Reviewing a nanobody against archaeal elongation factor 1-beta

The most distinctive feature of this site is the target's only tryptophan, which lies in a strand near the end of the chain and offers a broad, greasy aromatic surface. The target is elongation factor 1-beta from Candidatus Bathyarchaeota archaeon, a member of a family that helps elongation factor 1-alpha exchange its nucleotide. The binder is a nanobody, a single antibody domain that makes contact mainly through three loops, CDR1 to CDR3. All structures and outcomes below were computed, with each sequence change judged by how a structure prediction model rated the interface; nothing was measured. Residues in both proteins are numbered sequentially along the chains shown.

Target sequence: MKERLVMVQLKIFPENNEVNLEKLKRDITSVLPQTMNIKKIVEEDLAYGYKVLKAFITMPEETEGGTTKLEEIISSVSGVTQVDVELVWRYEF

Starting binder sequence: QVQLVESGGGLVQAGGSLRLSCAASGSLASIKVIGWYRQAPGKQRELVAAILDAIVTMYADSVKGRFTLSRDNAKNTVYLQMNSLKPEDTAVYYCNVFDRGDYWGQGTQVTVSS

Modelled complex:
Amino acid sequence: MKERLVMVQLKIFPENNEVNLEKLKRDITSVLPQTMNIKKIVEEDLAYGYKVLKAFITMPEETEGGTTKLEEIISSVSGVTQVDVELVWRYEF
Amino acid sequence: QVQLVESGGGLVQAGGSLRLSCAASGSLASIKVIGWYRQAPGKQRELVAAILDAIVTMYADSVKGRFTLSRDNAKNTVYLQMNSLKPEDTAVYYCNVFDRGDYWGQGTQVTVSS
């Protein structure tokens, strides 16, 4: 069965510059349901040792709640203070 | 609004190379997704390569290692370098940009002879 996917491009803000980003990436990965797949996470320097995560995550287009569901899941992770959805794009690979 | 014009298509022997260009009438600097699609006769359009947020470049499995997507912001142009071409790569290639809406070029024909 082939389902239609979207790519969600997110910016994920750690609480502070002391959050272990490698652990944060693993925690985010572990809380996602099987239908939501991380294609890439990169670190982006914002200021003076503070970094944010840019995440590229696929999910079914028909996901109940849309990107709000994904935002809620990631926001529940300890050490995350803010999640911004920057773009939703139909993933046709 | 963005207008896109593809060029660089043509006839090439298998194993050869072509470089496709996509010139934009507006600035590409803030565009979130830029990609190349292709459509062969009798087949559905497929996404071949995309660059996301100027950070992540992705390719279809069928072209990984052979095709390279790049951009030149000074010229408002995106390139698809296609190497080791195969007859299966024969298609019309379309440039696409997405930022709260789709913009497409007219397409450029690539024909790879065996």
């Amino acid at each position: 069965m082939k389902e239609r996917l979207v790519m969600v491009q997110l910016k994920i803000f750690p609480e502070n510059n002391e959050v272990n980003l490698e652990k944060l990436k693993r925690d985010i990965t572990s809380v996602l349901p099987q239908t939501m797949n991380i294609k890439k996470i990169v670190e982006e320097d914002l200021a003076y040792g503070y970094k944010v995560l840019k995440a590229f995550i696929t999910m079914p287009e028909e996901t109940e709640g849309g990107t709000t569901k994904l935002e809620e899941i990631i926001s529940s992770v300890s050490g995350v203070t803010q999640v911004d959805v920057e773009l939703v794009w139909r993933y046709e690979f | 609004q963005v207008q896109l014009v593809e060029s660089g298509g043509g006839l090439v022997q298998a194993g050869g190379s072509l470089r496709l260009s996509c010139a934009a009438s507006g600035s590409l600097a803030s565009i979130k997704v830029i990609g190349w699609y292709r459509q062969a006769p009798g087949k559905q359009r497929e996404l071949v390569a995309a660059i996301l947020d100027a950070i992540v470049t992705m390719y279809a499995d069928s072209v990984k290692g052979r095709f390279t997507l790049s951009r030149d912001n000074a010229k408002n142009t995106v390139y698809l370098q296609m190497n080791s071409l195969k007859p299966e790569d024969t298609a019309v290639y379309y440039c696409n940009v997405f930022d709260r809406g789709d913009y497409w070029g007219q397409g450029t024909q690539v024909t790879v002879s065996s």

That tryptophan is W89. Around it, the target presents hydrophobic F56, L87 and F93, the lysines K39, K40 and K54, and the acids E86 and E92. In the starting pose, the binder's V33, L47, L52 and F98 packed against W89. Its D53 formed a salt bridge with the target's K54, while its R45 did the same with E92. The binder's I55 lay on V42, and its M58 covered M7, K39, Y91 and F93. One awkward feature was the binder's K32, which packed on L87 but sat close to K54, another positive charge.

The first candidate carried L52F in CDR2 and F98R in CDR3. L52 had packed on the target's M7, F56 and W89, and F98 on L87 and W89. Following L52F/F98R, the binder was predicted to bind the target far more weakly, so the starting design remained the parent sequence. The model settled on no reliable placement, leaving no new contacts to read. A plausible reason is that arginine replaced an aromatic ring with a charge in a greasy spot, but the pair cannot be separated.

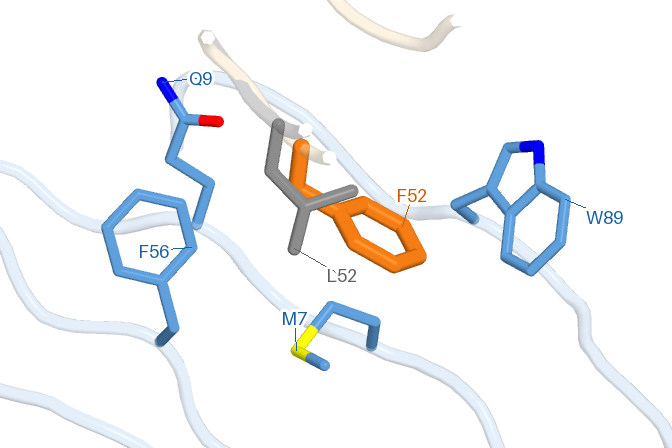
L52F, with the old side chain in gray, the new one in orange and the target's M7, Q9, F56 and W89 in blue. In every panel, a dashed line is a polar contact in that particular model; only those that persist from model to model count as bonds in the text.

The next candidate combined D53S and I55V, both in CDR2. D53 had bridged to the target's K54 and packed on F56, despite lying near the like-charged E86; I55 had packed on V42. The interface with the target after D53S/I55V was predicted to be far less stable, and neither substitution was kept. No dependable pose emerged. Serine cannot replace the negative charge that faced K54, which may explain the loss, whereas I55V was a small change between similar side chains.

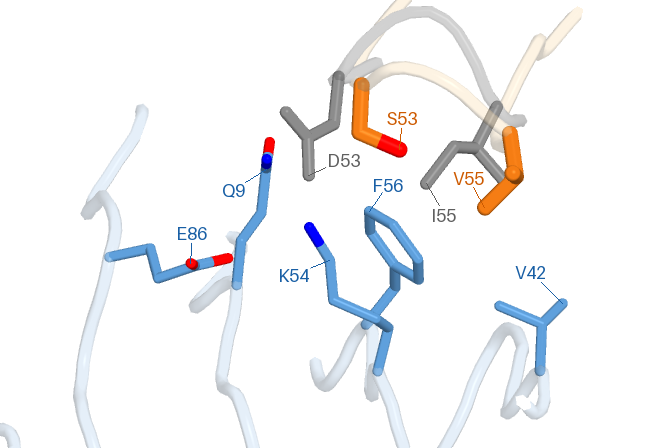
D53S and I55V laid onto the earlier pose, with the target's Q9, V42, K54, F56 and E86.

L52F was then paired with Y59R. The parent's L52 still packed on the target's M7, F56 and W89, while Y59, at the end of CDR2, only grazed F93. Summary for L52F/Y59R: a large predicted setback, with the parent sequence unchanged. The binder could not be placed with confidence. The larger phenylalanine may have fitted poorly at position 52, but it had again been tested alongside another substitution.

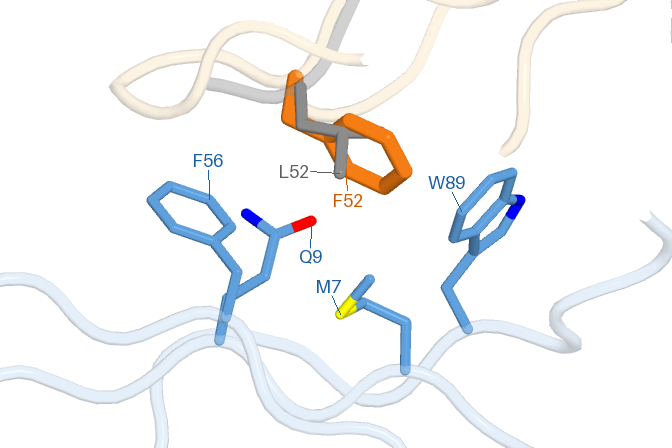
L52F laid onto the earlier pose, with the target's M7, Q9, F56 and W89.

Another candidate joined A50V to D53V. A50 had packed on the target's F93, and D53 had held its salt bridge to K54 and its contact with F56. The A50V/D53V variant was predicted to be a far weaker binder than the parent sequence, which therefore stood. Its pose was too uncertain to interpret. Valine at position 53 is uncharged and could not have preserved the attraction to K54, a likely contributor, although A50V may also have mattered.

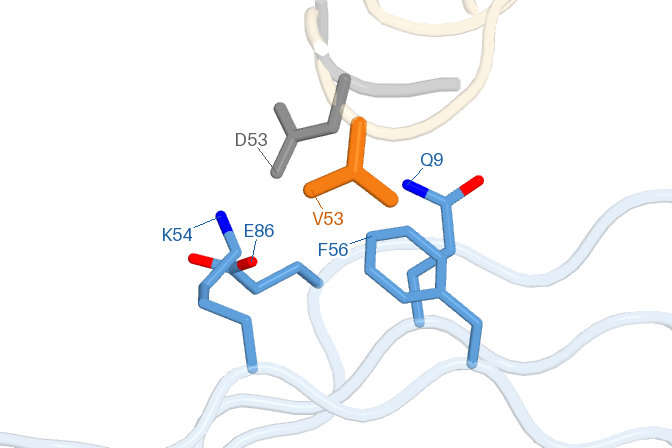
D53V laid onto the earlier pose, with the target's Q9, K54, F56 and E86.

D53L and M58L came next, again in CDR2. D53 had the contacts just described, and M58 had packed on the target's M7, K39, Y91 and F93. With the parent sequence as the baseline, D53L/M58L was predicted to lower affinity for the target by a wide margin, and it was dropped. No trustworthy interface was returned. Losing the acid opposite K54 is again a reasonable suspect, while the effect of M58L remains hidden behind it.

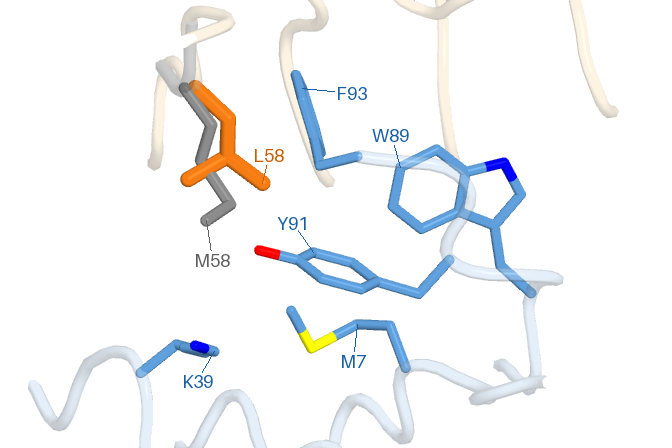
M58L laid onto the earlier pose, with the target's M7, K39, W89, Y91 and F93.

K32I in CDR1 was tried with Y59F in CDR2. K32 had packed on the target's L87 while sitting near the like-charged K54; Y59 had made only marginal contact with F93. Following K32I/Y59F, the binder was expected to bind far more weakly, and the starting design was retained. The pose was unreliable. The earlier contacts do not explain so large a drop, since K32I removed an apparent charge clash and Y59 had contributed little.

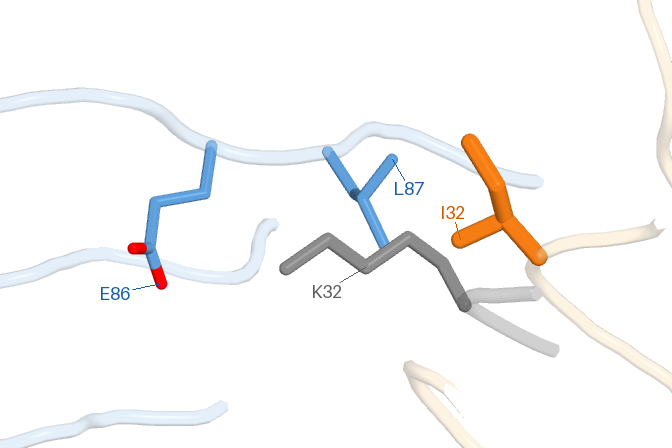
K32I, with the target's E86 and L87.

The next candidate put polar side chains at two CDR2 positions, I55Q and M58D. I55 had packed on the target's V42, and M58 on M7, K39, Y91 and F93. The interface with the target after I55Q/M58D was predicted to be far more stable, and both substitutions were carried forward. D58 formed a salt bridge with K39, a hydrogen bond to Y91 and a packing contact with F93. The backbone of Q55 hydrogen-bonded to K40, and its side chain packed on V42 and F56. Elsewhere, the binder's Y37 and R45 let go of E92, and K32 no longer crowded K54. The new acid beside K39 probably helped, though the pair was scored together.

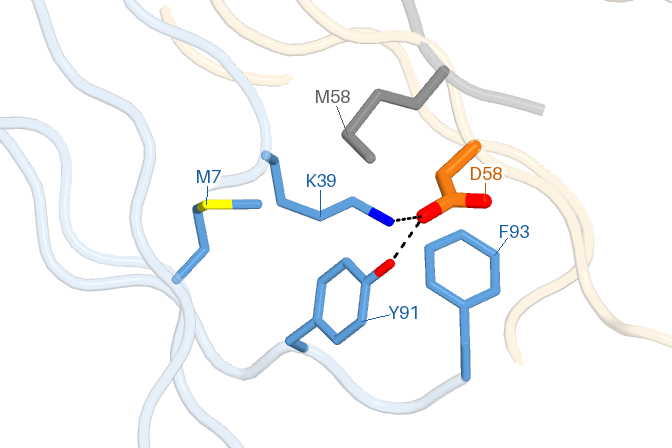
M58D, with the target's M7, K39, Y91 and F93.

From this new parent sequence, a candidate took L52I and D58P. L52 now packed on the target's M7 and W89, and D58 held K39, Y91 and F93 as described. Summary for L52I/D58P: a large setback by prediction, so the parent kept L52 and D58. No firm pose was found. Proline could supply neither the charge for K39 nor the side-chain hydrogen bond to Y91, a likely source of trouble, but this candidate could not show what L52I did alone.

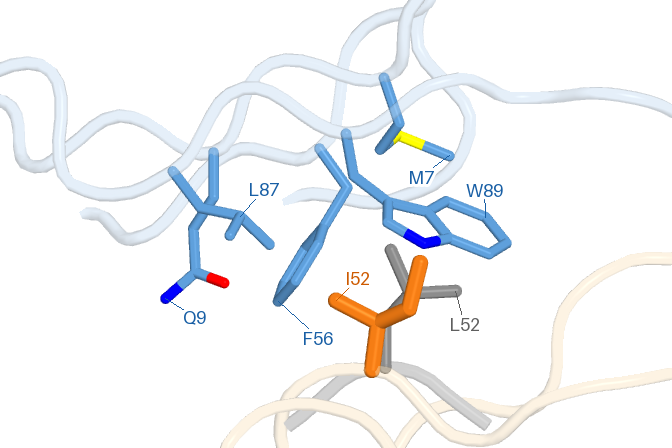
L52I laid onto the earlier pose, with the target's M7, Q9, F56, L87 and W89.

K32I returned, this time with D53R. K32 packed on the target's L87; D53 bridged to K54, hydrogen-bonded to Q9, and packed on Q9 and F56. The K32I/D53R variant was predicted to be a far weaker binder than the parent sequence, and neither substitution was adopted. Its placement was not credible enough to describe. Arginine would have set a positive charge near K54 in place of a negative one, which probably weighed heavily, though K32I was present too.

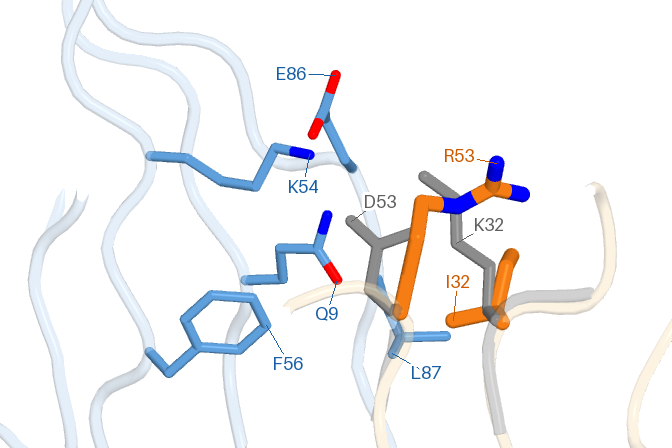
K32I and D53R laid onto the earlier pose, with the target's Q9, K54, F56, E86 and L87.

L52I was next tested alone, at a position where the parent's leucine packed on the target's M7 and W89. With the parent sequence as the baseline, L52I was predicted to raise affinity for the target, and I52 was carried forward. The isoleucine packed on M7, F56 and W89, while the binder's A50 lost its contact with F93. Because this was a single substitution, the gain belongs to it; a better fit of the branched side chain against F56 is a plausible cause.

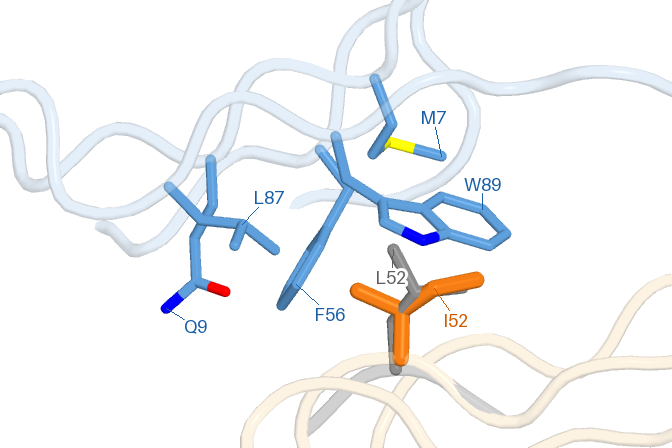
L52I, with the target's M7, Q9, F56, L87 and W89.

Q55I then restored the original residue at position 55 within the improved parent. Q55 had made backbone and side-chain hydrogen bonds to the target's K40 and packed on V42 and F56. Following Q55I, the binder was predicted to bind about as strongly as before, and the parent kept Q55. I55 preserved the backbone hydrogen bond and packed on K40, V42 and F56, while A50 regained F93. Greasy contact probably offset the lost side-chain hydrogen bond. The near tie also suggests that I55Q was not the main source of the earlier paired gain, though the surrounding sequence had since changed.

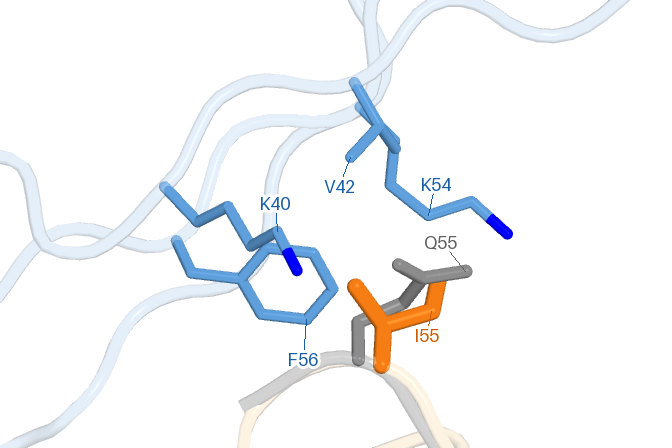
Q55I, with the target's K40, V42, K54 and F56.

The following candidate combined K32Y in CDR1 with D58E in CDR2. K32 had packed on the target's L87; D58 had bridged to K39, hydrogen-bonded to Y91, and packed on Y91 and F93. The interface with the target after K32Y/D58E was predicted to be more stable, and both substitutions entered the parent. E58 kept its contacts with Y91 and F93 but no longer showed the salt bridge to K39. Y32 had no lasting target contact, while neighboring I31 now packed on E86 and L87. That new I31 contact may have helped, but the share owed to each substitution is unknown.

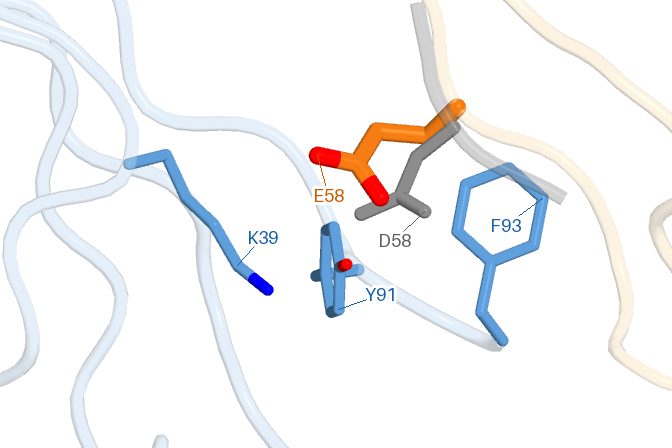
D58E, with the target's K39, Y91 and F93.

V33L and F98L were tested together, changing CDR1 and CDR3 around the tryptophan. V33 had packed on the target's W89, and F98 on both L87 and W89. Summary for V33L/F98L: a large predicted setback, leaving V33 and F98 in place. The model gave no clear pose. Both replacements were hydrophobic, so greasiness alone was evidently not enough; loss of the F98 ring beside W89 is one possible reason, but V33L could also be responsible.

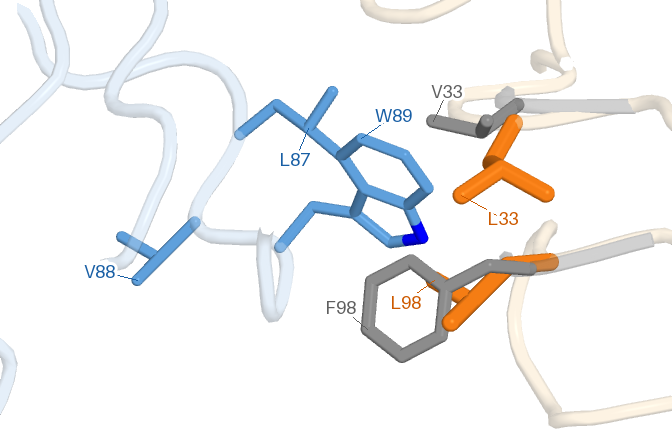
V33L and F98L laid onto the earlier pose, with the target's L87, V88 and W89.

E58L was tested alone. E58 had hydrogen-bonded to the target's Y91 and packed on Y91 and F93. The E58L variant was predicted to be a far weaker binder than the parent sequence, so E58 was retained. Leucine still packed on Y91 and F93, but the hydrogen bond was gone. This single substitution suggests that greasy contact was insufficient here and that a polar, negatively charged side chain was worth keeping near Y91 and K39.

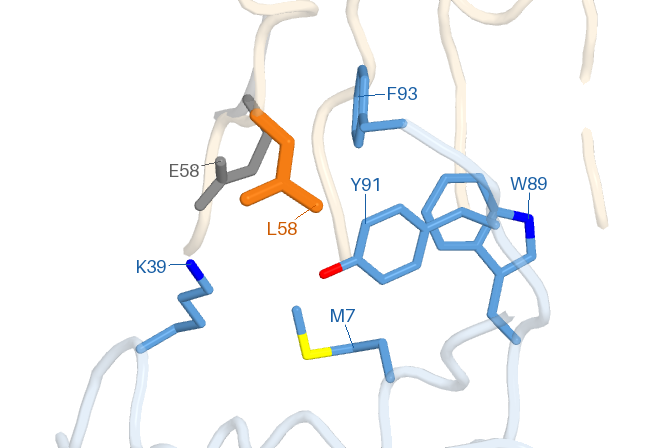
E58L, with the target's M7, K39, W89, Y91 and F93.

I52M was another single substitution. I52 had packed on the target's F56 and W89. With the parent sequence as the baseline, I52M was predicted to lower affinity for the target, and I52 stayed. M52 touched M7, F56 and W89, and the binder gained a Y37 hydrogen bond to E92 and an A50 contact with F93. Against that, D53 and Q55 lost their packing on F56, and Q55 lost its backbone hydrogen bond to K40. The local contacts of M52 do not explain the decline; the losses around it may.

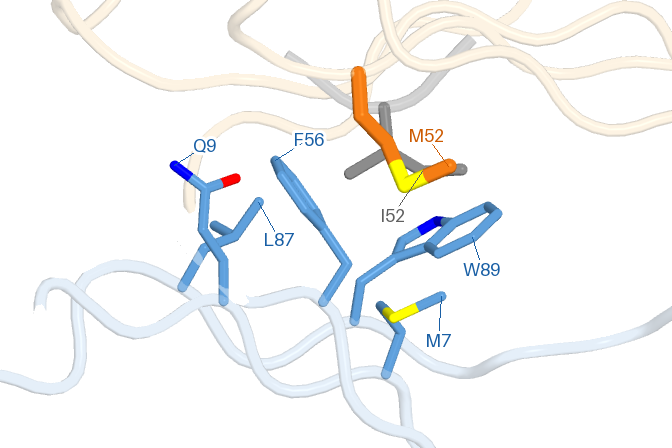
I52M, with the target's M7, Q9, F56, L87 and W89.

V33F was paired with I52G. Both original residues had packed on the target's W89, and I52 had also covered F56. Following V33F/I52G, the binder was predicted to bind far more weakly, and the parent sequence was left unaltered. No settled interface could be examined. Glycine has no side chain with which to cover F56 and W89, a likely part of the problem, although the bulkier F33 may have added to it.

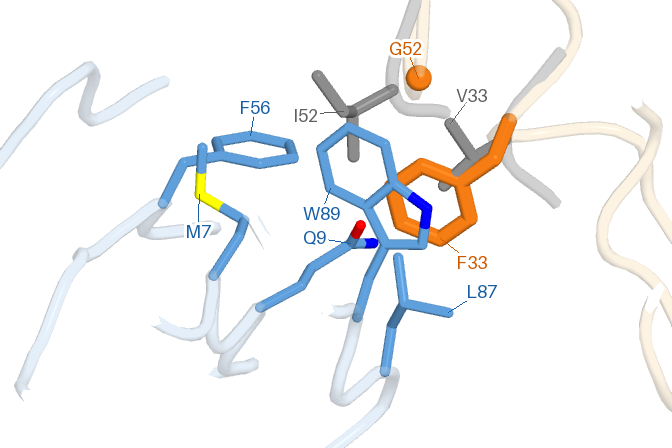
V33F and I52G laid onto the earlier pose, with the target's M7, Q9, F56, L87 and W89.

I31L tested the CDR1 residue that had packed on the target's E86 and L87. The interface with the target after I31L was predicted to be less stable, and I31 was kept. L31 showed no steady target contact. The binder did gain a Y37 hydrogen bond to E92, an A50 contact with F93 and an E58 salt bridge with K39, but these did not make up the difference. Leucine is equally hydrophobic in broad terms, so the shape of isoleucine probably mattered here.

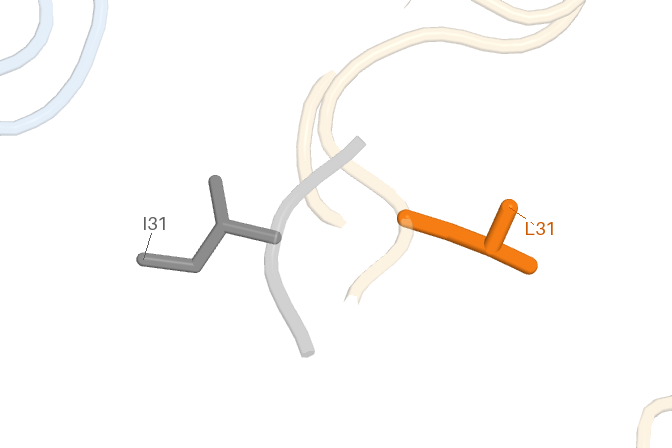
I31L, with the old binder laid onto the new pose; no target residue is close enough to be drawn.

D53S was then examined by itself. D53 had bridged to the target's K54, hydrogen-bonded to Q9, and packed on Q9 and F56, with E86 nearby. Summary for D53S: a large setback in the predictions, and D53 remained. The binder adopted a different pose, in which S53 packed on I41. Loss of the negative charge opposite K54 is the simplest explanation, and here no second substitution clouded it.

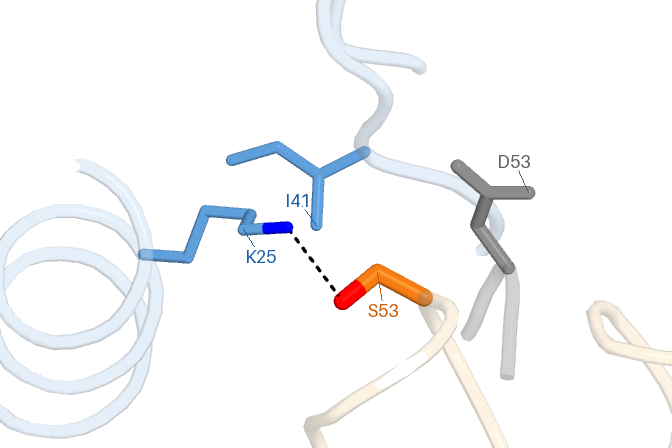
D53S, with the old binder laid onto the new pose and the target's K25 and I41.

Finally, I52N was combined with D102N in CDR3. I52 had packed on the target's F56 and W89, while D102 had only brushed R90. The I52N/D102N variant was predicted to be a far weaker binder than the parent sequence, so neither asparagine was accepted. The pose lacked confidence. A polar amide is a poor match for the greasy surface of F56 and W89, a probable factor, but D102N prevents a firm assignment.

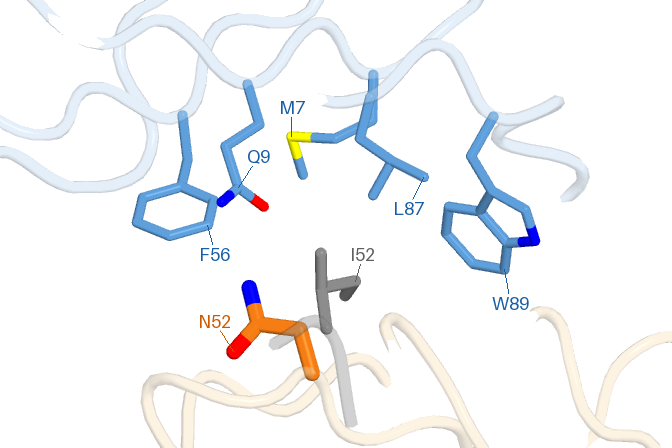
I52N laid onto the earlier pose, with the target's M7, Q9, F56, L87 and W89.

The best design overall was the parent sequence set by K32Y/D58E. It differed from the start by K32Y, L52I, I55Q and M58E, and was predicted to bind far more strongly, with a confident computed interface.

Final binder sequence: QVQLVESGGGLVQAGGSLRLSCAASGSLASIYVIGWYRQAPGKQRELVAAIIDAQVTEYADSVKGRFTLSRDNAKNTVYLQMNSLKPEDTAVYYCNVFDRGDYWGQGTQVTVSS

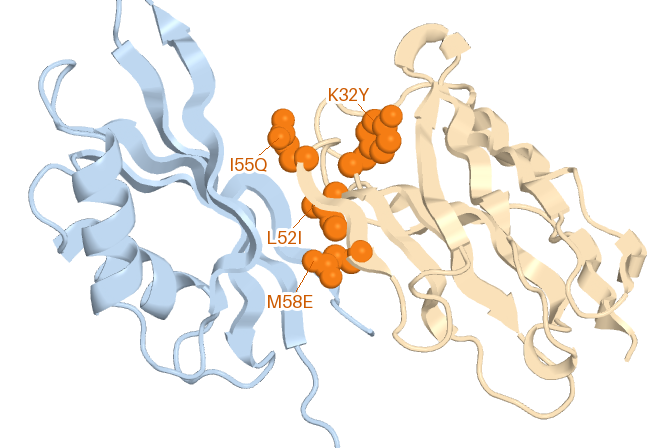
The whole final complex, with the target in pale blue, the binder in pale orange and the side chains that differ from the start as orange spheres.

What the predictions favor for this target is a greasy center flanked by acids. At the center, W89, F56 and L87 want close hydrophobic cover from the binder's V33, I52 and F98, with L47 reaching W89, E92 and F93. Position 52 favored isoleucine over leucine and methionine in single tests; phenylalanine, glycine and asparagine failed only in company, so their individual costs are uncertain. The same caution applies to replacing V33 or F98. I31 is worth keeping, since even leucine was predicted to be worse.

Around that center, the target's lysines favor negative charge. D53 faces K54, and every candidate that replaced it fared far worse, with serine confirming the loss alone. Position 58 favors an acid near K39 and Y91: leucine was clearly poor by itself, and aspartate and glutamate each appeared in improved pairs. Position 55 is more forgiving, as glutamine and isoleucine scored about the same while the backbone bond to K40 held. Tyrosine at position 32 is acceptable in the best design, but its own benefit is unproven. The main things to avoid are removing the acid at 53, placing a purely greasy side chain at 58, and assuming that hydrophobic residues are interchangeable around W89.